Substitutions in a nanobody directed at the polymyxin resistance protein PmrI

The surface that the binder covers on PmrI, a protein from Gammaproteobacteria, consists of an exposed strand, a neighbouring helix and the loops around them. The binder is a nanobody, and it reaches this surface mainly through its CDR1 and CDR3 loops. All structures and outcomes described here are model predictions, and none is an experimental result.

The target sequence, which may be one domain of the protein, is: MRSSILAPQGAFNLHGSLLPKYRGRAPLNWVLVNGESETGVTLHRMIGRADAGDIVAQQSVAIGADDVALTLHRRLCTAASELLGQALPAIREGNIAGARAG

The starting binder is: DVQLVESGGGLVQAGGSLRVSCAASGRTFSILEMGWFRQAPGKEREFVAAIEKIGGGTYYADSVKGRFTISRDSAKNTVYLQMNSLKPEDTAVYYCAASRIWIRGLRMREETANYWGQGTQVTVSS

Structure prediction before any mutation:
Amino acid sequence: MRSSILAPQGAFNLHGSLLPKYRGRAPLNWVLVNGESETGVTLHRMIGRADAGDIVAQQSVAIGADDVALTLHRRLCTAASELLGQALPAIREGNIAGARAG
Amino acid sequence: DVQLVESGGGLVQAGGSLRVSCAASGRTFSILEMGWFRQAPGKEREFVAAIEKIGGGTYYADSVKGRFTISRDSAKNTVYLQMNSLKPEDTAVYYCAASRIWIRGLRMREETANYWGQGTQVTVSS
């Protein structure tokens, strides 16, 4: 899952992993292939290279034993909505300072 | 799931010190911030201190700055609150909280905490 957010403090991307883990495409598939017990969503600044900007917010998501790509995707979408609901006010007010994803 | 167990509460004289601990067990990798809230009799629960997993940033309520120190032992999944120069108004039940949400520059909020301990009583006598 991937979303771009434009704000007065710059552009932000929402990545479907607990960065710096699983940087790049298809992180949902990779966490399932590797048998991870959790993943998450990461909000980070965009700096021209995908998934490379400073991390400004995260939410972790458990991977259940019965999860498949569809059920995990739905859980990640829910987490993304919750995270954005809490982080967007801080971004609008300029209260978020970045750190590198990495 | 995650369980939080507080310990170290007790009775202490004003001006004294006490250290409370919160041990996390279960899916503790999912925890991105841990902290302490307290509730005095007849009052709303209030924020005390928090520590972020990423970067180790700390936050304190104004009423405890300079007197309380939060720290973390990630190897033991344990968070400590060292309380120095205690005052009678610090008397409260101290609750450990943990969150699966982290936002840089913002301290943990009660409404976003996913896990809570049962609390430990701290009583400061005058």

Residues are numbered sequentially along each chain, without an antibody numbering scheme. Initially, binder R100, W102 and R104 in CDR3 pair backbone to backbone with target S60, Q58 and V56, while binder I101 and I103 reach the helix. CDR1 lies against target E38 and the strand.

The first trial changes I to T at position 54, in CDR2, and engagement with the target will likely be preserved. Binder I54 only grazes target Q58, and the smaller, polar threonine has no lasting contact. Some CDR1 contacts lapse while binder R100 settles against target S60. Position 54 appears peripheral, and the starting design is retained.

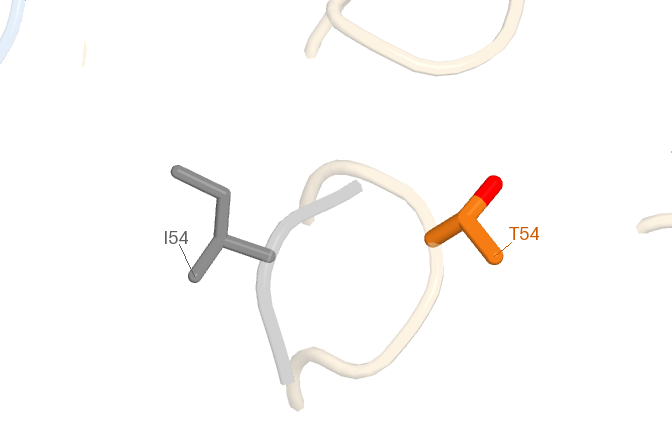
I to T at position 54, with the old binder laid onto the new pose, the old side chain gray and the new one orange; target residues, blue in the close-ups, are too distant to be drawn here. In every panel, a dashed line is a polar contact in that particular model; the discussion ignores those that don't recur across predictions.

With R to K at position 27 and R to Y at position 104 installed, the binder is expected to prove inferior. In CDR1, K27 loses the arginine's faint contacts with target S37, A62 and I63. In CDR3, Y104 keeps the backbone pairing and the packing on target V56 and A97 to A99, but loses the hydrogen bond to the backbone of target I55. Arginine's long, hydrogen-donating side chain may suit that spot better, although either substitution could be responsible. Both are discarded.

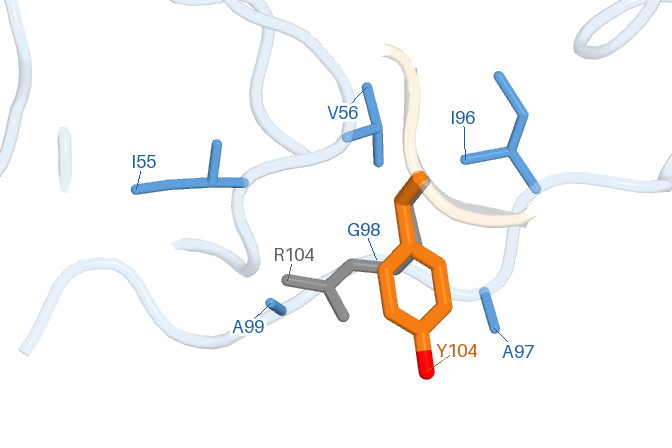
R to Y at position 104, beside target I55, V56 and I96 to A99.

The binder bearing S to L at position 30 and I to M at position 101 outperforms the best design so far in the prediction. Binder S30 hydrogen bonds through its backbone to target E38 and S60, whereas L30 has no stable contact in this model. M101 retains the isoleucine's packing on target Q59, L83 and Q86 and adds E82, plausibly because its unbranched chain reaches farther along the helix. The trial cannot divide the credit, and both substitutions are carried forward.

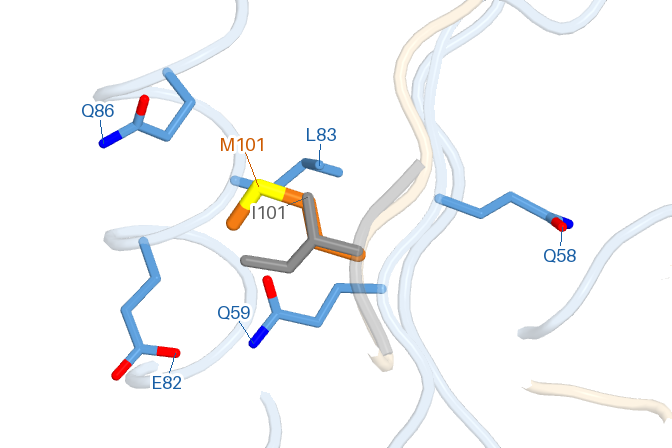
I to M at position 101, among target Q58, Q59, E82, L83 and Q86.

Relative to this new best design, I to L at position 103 does not alter the computed association with the target. Leucine still lies between the strand and the helix, against target A57, Q86 and A87, but no longer meets I96. The site seems to accept either shape of aliphatic side chain, and I103 stays.

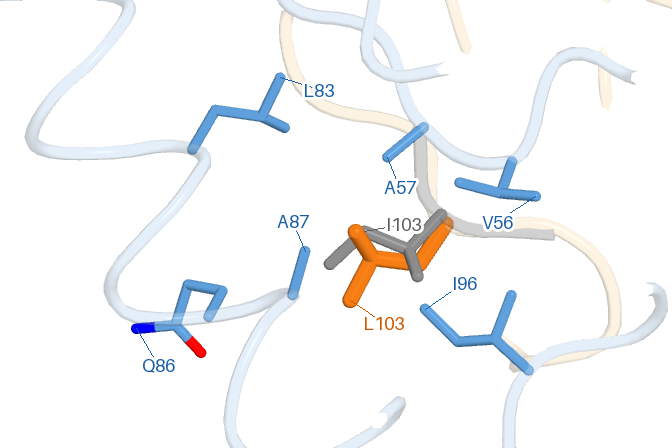
I to L at position 103, with target A57, Q86, A87 and I96 among its neighbours.

Introduced into CDR1, I to V at position 31 is a neutral change for predicted binding. The shorter valine gives up the packing on target E38, while binder W102 trades contact with target A57 for a hydrogen bond to Q58. The lost packing appears dispensable, but the substitution brings no advantage and is set aside.

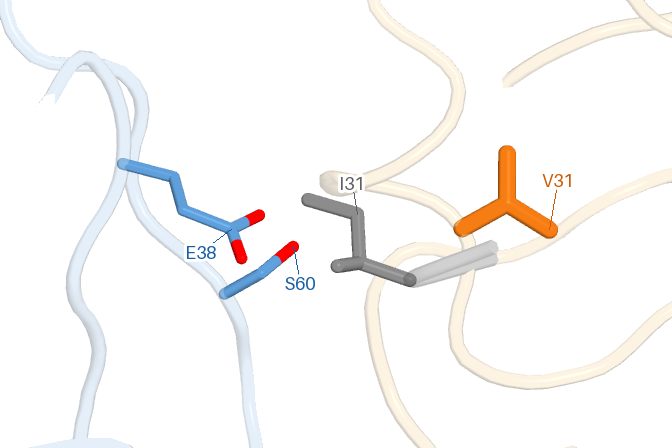
I to V at position 31, near target E38 and S60.

For W to Y at position 102, the prediction is no effect on binding. Tryptophan spreads over target I55, A57 and Q58. The smaller tyrosine ring packs only on Q58, but it also hydrogen bonds to that residue and keeps the backbone pairing. An aromatic ring with a polar group may be sufficient here. W102 remains.

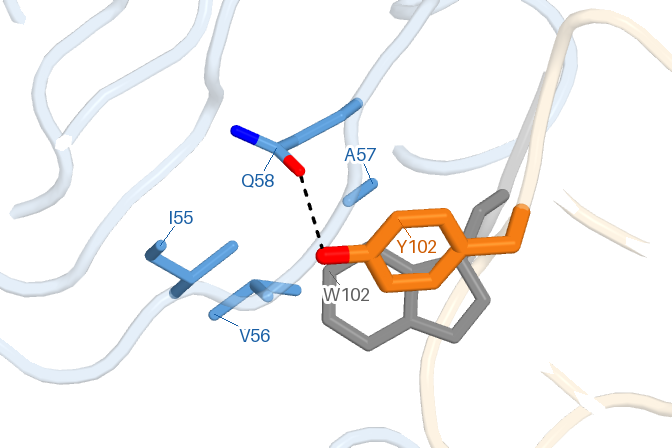
W to Y at position 102, over the target stretch from I55 to Q58.

If the binder takes on R to G at position 100 and R to K at position 104, its engagement will likely be impaired. Glycine keeps backbone hydrogen bonds to target S60 but loses the arginine's side-chain contacts there and its salt bridge with target E38. K104 still pairs with target V56, yet loses the hydrogen bond to the I55 backbone and the packing on A97. These losses, or glycine's added flexibility, could account for the result, and neither substitution is kept.

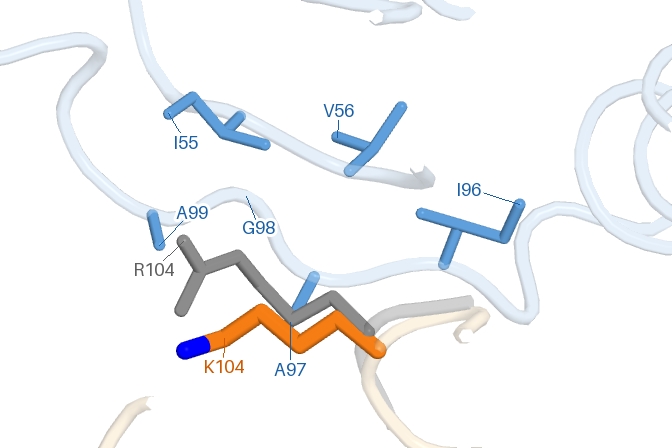
R to K at position 104, beside target I55, V56 and I96 to A99.

With G to S at position 105, the binder is expected to be equivalent. The glycine has no persistent contact, and serine merely brushes target N95. Elsewhere, binder R27 gains hydrogen bonds to the backbone of target S37 and I63, and binder W102 meets target V56, without evident benefit. G105 is retained.

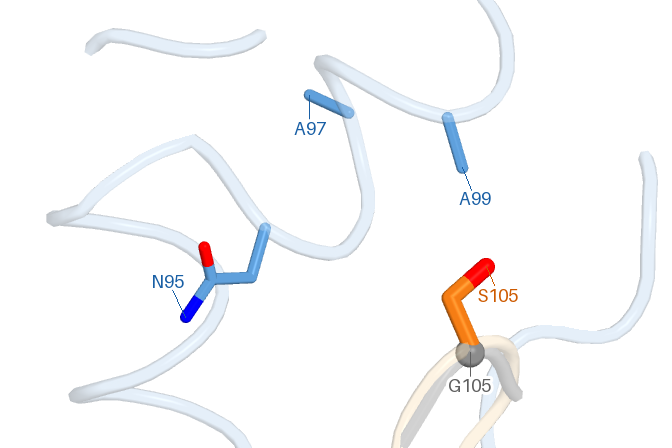
G to S at position 105, near target N95, A97 and A99.

The binder bearing R to K at position 100 is predicted to perform like the best design so far. Lysine preserves the positive charge, but of the arginine's contacts it keeps only the backbone pairing with target S60. The salt bridge to target E38 therefore seems unnecessary, as is common for ion pairs exposed to water. R100 stays.

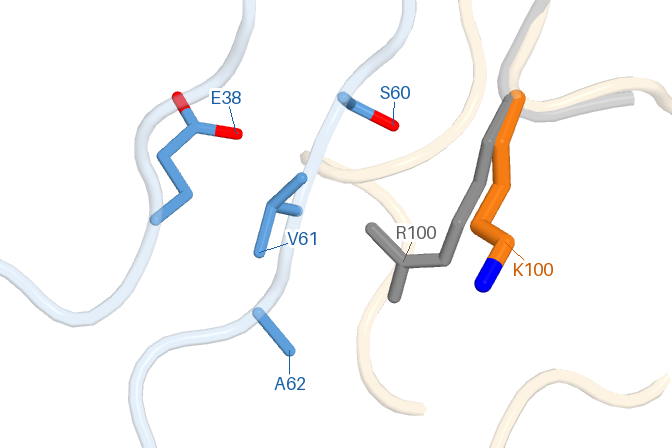
R to K at position 100, near target E38, S60, V61 and A62.

Replacing L to I at position 106 leaves the modelled association unchanged. Leucine makes glancing contact with target A90 and N95, and isoleucine with A90 alone. Binder W102 again exchanges target A57 for a hydrogen bond to Q58. Side-chain branching probably matters little at this margin of the site, and L106 is kept.

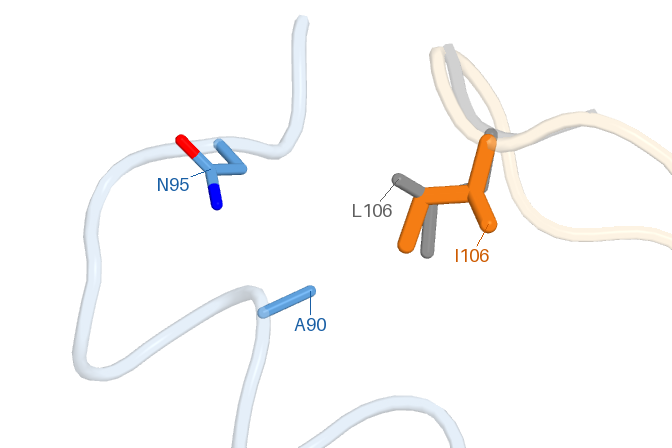
L to I at position 106, beside target A90 and N95.

R to Q at position 100 is a neutral change for predicted binding. Uncharged glutamine cannot form the salt bridge with target E38, but it maintains the backbone pairing with S60 and adds a side-chain hydrogen bond to that residue's backbone. Binder L30 also comes to rest on target V61. Charge thus appears optional at position 100, and the best design so far stands.

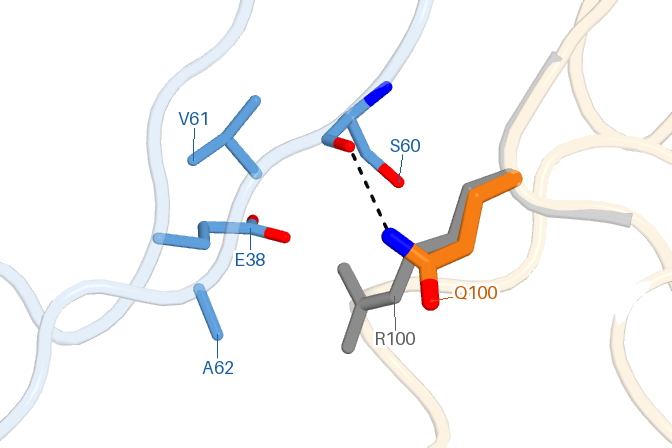
Close-up of R to Q at position 100, with target E38, S60, V61 and A62.

The prediction for F to G at position 29 is enhanced binding. In the best design so far, the phenylalanine has no consistent contact, and glycine only skims target L18 and E38. The larger differences lie elsewhere: binder R27 packs on target S37 and hydrogen bonds to the backbone of S37 and I63, while binder T112 leaves target Q86. Removing the ring may let CDR1 settle more comfortably. Since the same R27 hydrogen bonds accompany S105 without benefit, they are unlikely to be the whole explanation. G29 is carried forward.

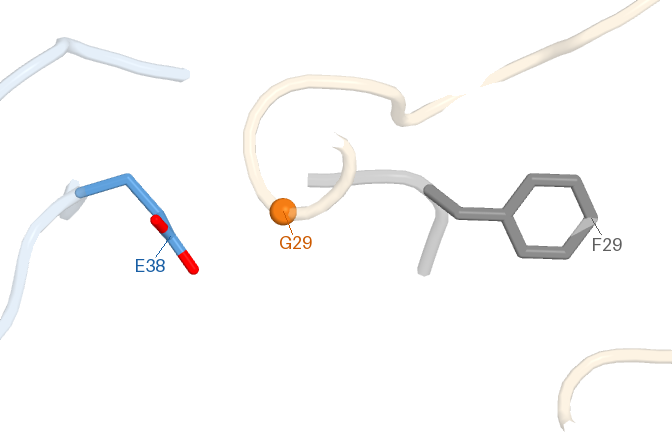
F to G at position 29, near target E38, with the old binder laid onto the new pose.

If this binder takes on M to I at position 101, restoring the original residue, its engagement will likely be preserved. Isoleucine loses target Q59 and E82 but holds L83 and Q86, which suggests that these are the contacts that matter. It also points toward L30 as the source of the earlier paired gain, although G29 has since changed the context. M101 stays.

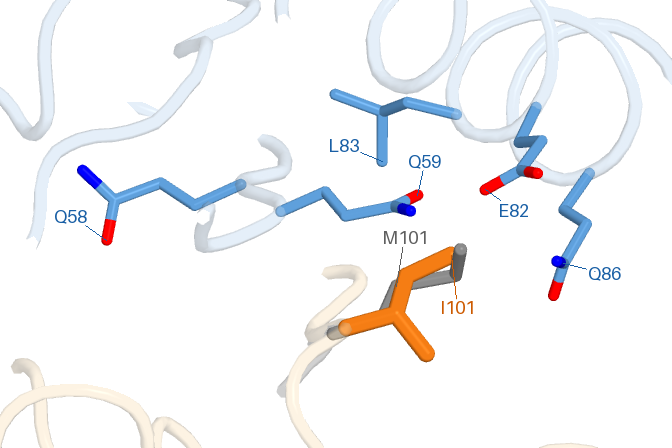
M to I at position 101, among target Q58, Q59, E82, L83 and Q86.

With G to Y at position 29 and W to N at position 102, the binder is expected to prove inferior. Y29 packs on target S37 and E38, but binder R27 loses its hold on target S37 and I63, and binder T112 returns to target Q86. N102 keeps only the backbone pairing, giving up tryptophan's packing on target I55, V56 and Q58 and its side-chain hydrogen bond to Q58. Renewed bulk in CDR1 and a poorly covered strand are both plausible causes. Neither substitution is adopted.

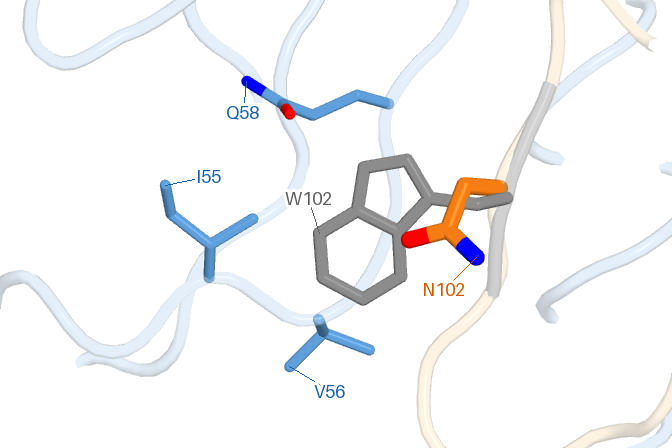
W to N at position 102, over target I55, V56 and Q58.

The binder bearing L to W at position 30 and W to L at position 102 underperforms the best design so far in the model. By this stage L30 packs on target E38, V61 and A62 and hydrogen bonds through its backbone to S60, and W30 does the same. L102, although hydrophobic, retains only the backbone pairing with target Q58. Binder R100 gains a hydrogen bond to target S60, but binder R27 and R104 lose theirs to target I63 and I55. The missing aromatic ring at 102 is the likelier cause, though it is not isolated, and both substitutions are discarded.

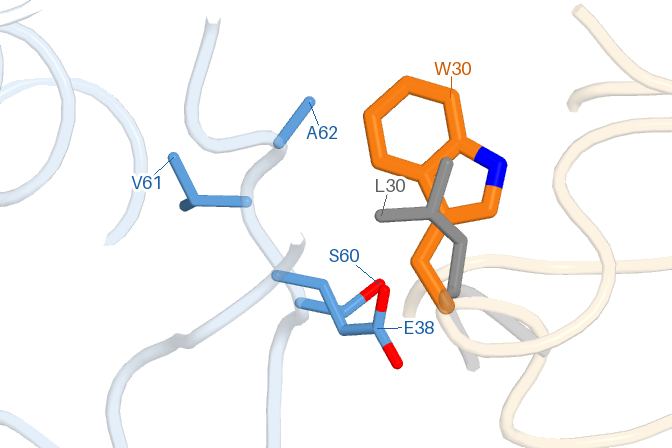
L to W at position 30, near target E38, S60, V61 and A62.

Relative to the best design so far, L to Y at position 106 does not alter the predicted association. Tyrosine rests on target A90, which leucine only grazes along with N95. Fuller contact at this edge seems to add little, and L106 remains.

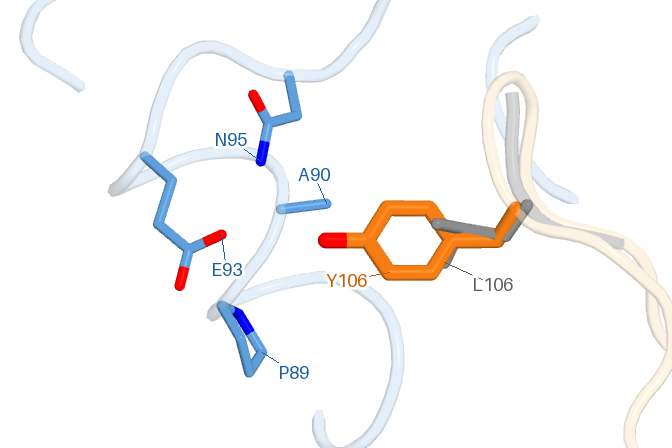
L to Y at position 106, near target P89, A90, E93 and N95.

The best design overall carries F to G at position 29, S to L at position 30 and I to M at position 101. Its predicted binding is far better than that of the starting design, and the modelled interface is of moderate confidence.

Its sequence is: DVQLVESGGGLVQAGGSLRVSCAASGRTGLILEMGWFRQAPGKEREFVAAIEKIGGGTYYADSVKGRFTISRDSAKNTVYLQMNSLKPEDTAVYYCAASRMWIRGLRMREETANYWGQGTQVTVSS

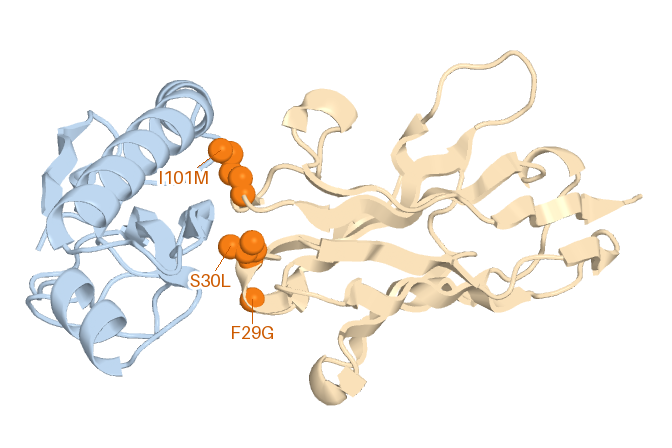
The whole final complex, with the target pale blue, the binder pale orange and the side chains that differ from the start shown as orange spheres.

The predictions favor a binder whose CDR3 backbone pairs with target V56, Q58 and S60. Along this stretch, position 100 accepts R, K or Q, position 101 suits M or I against target L83 and Q86, and position 103 suits I or L against target A57, Q86 and A87. Position 102 appears to want an aromatic ring, W or Y, over target Q58, and position 104 an arginine that reaches the backbone of target I55. In CDR1, the favored arrangement is glycine at 29 and leucine at 30, the latter against target E38, V61 and A62, with R27 near target S37 and I63. The changes tried at 31, 54, 105 and 106 make little difference. A bulky ring at 29 is best avoided. So, more tentatively, are a non-aromatic residue at 102, glycine at 100 and replacement of R27 or R104, each of which fares poorly but is tested only alongside another substitution.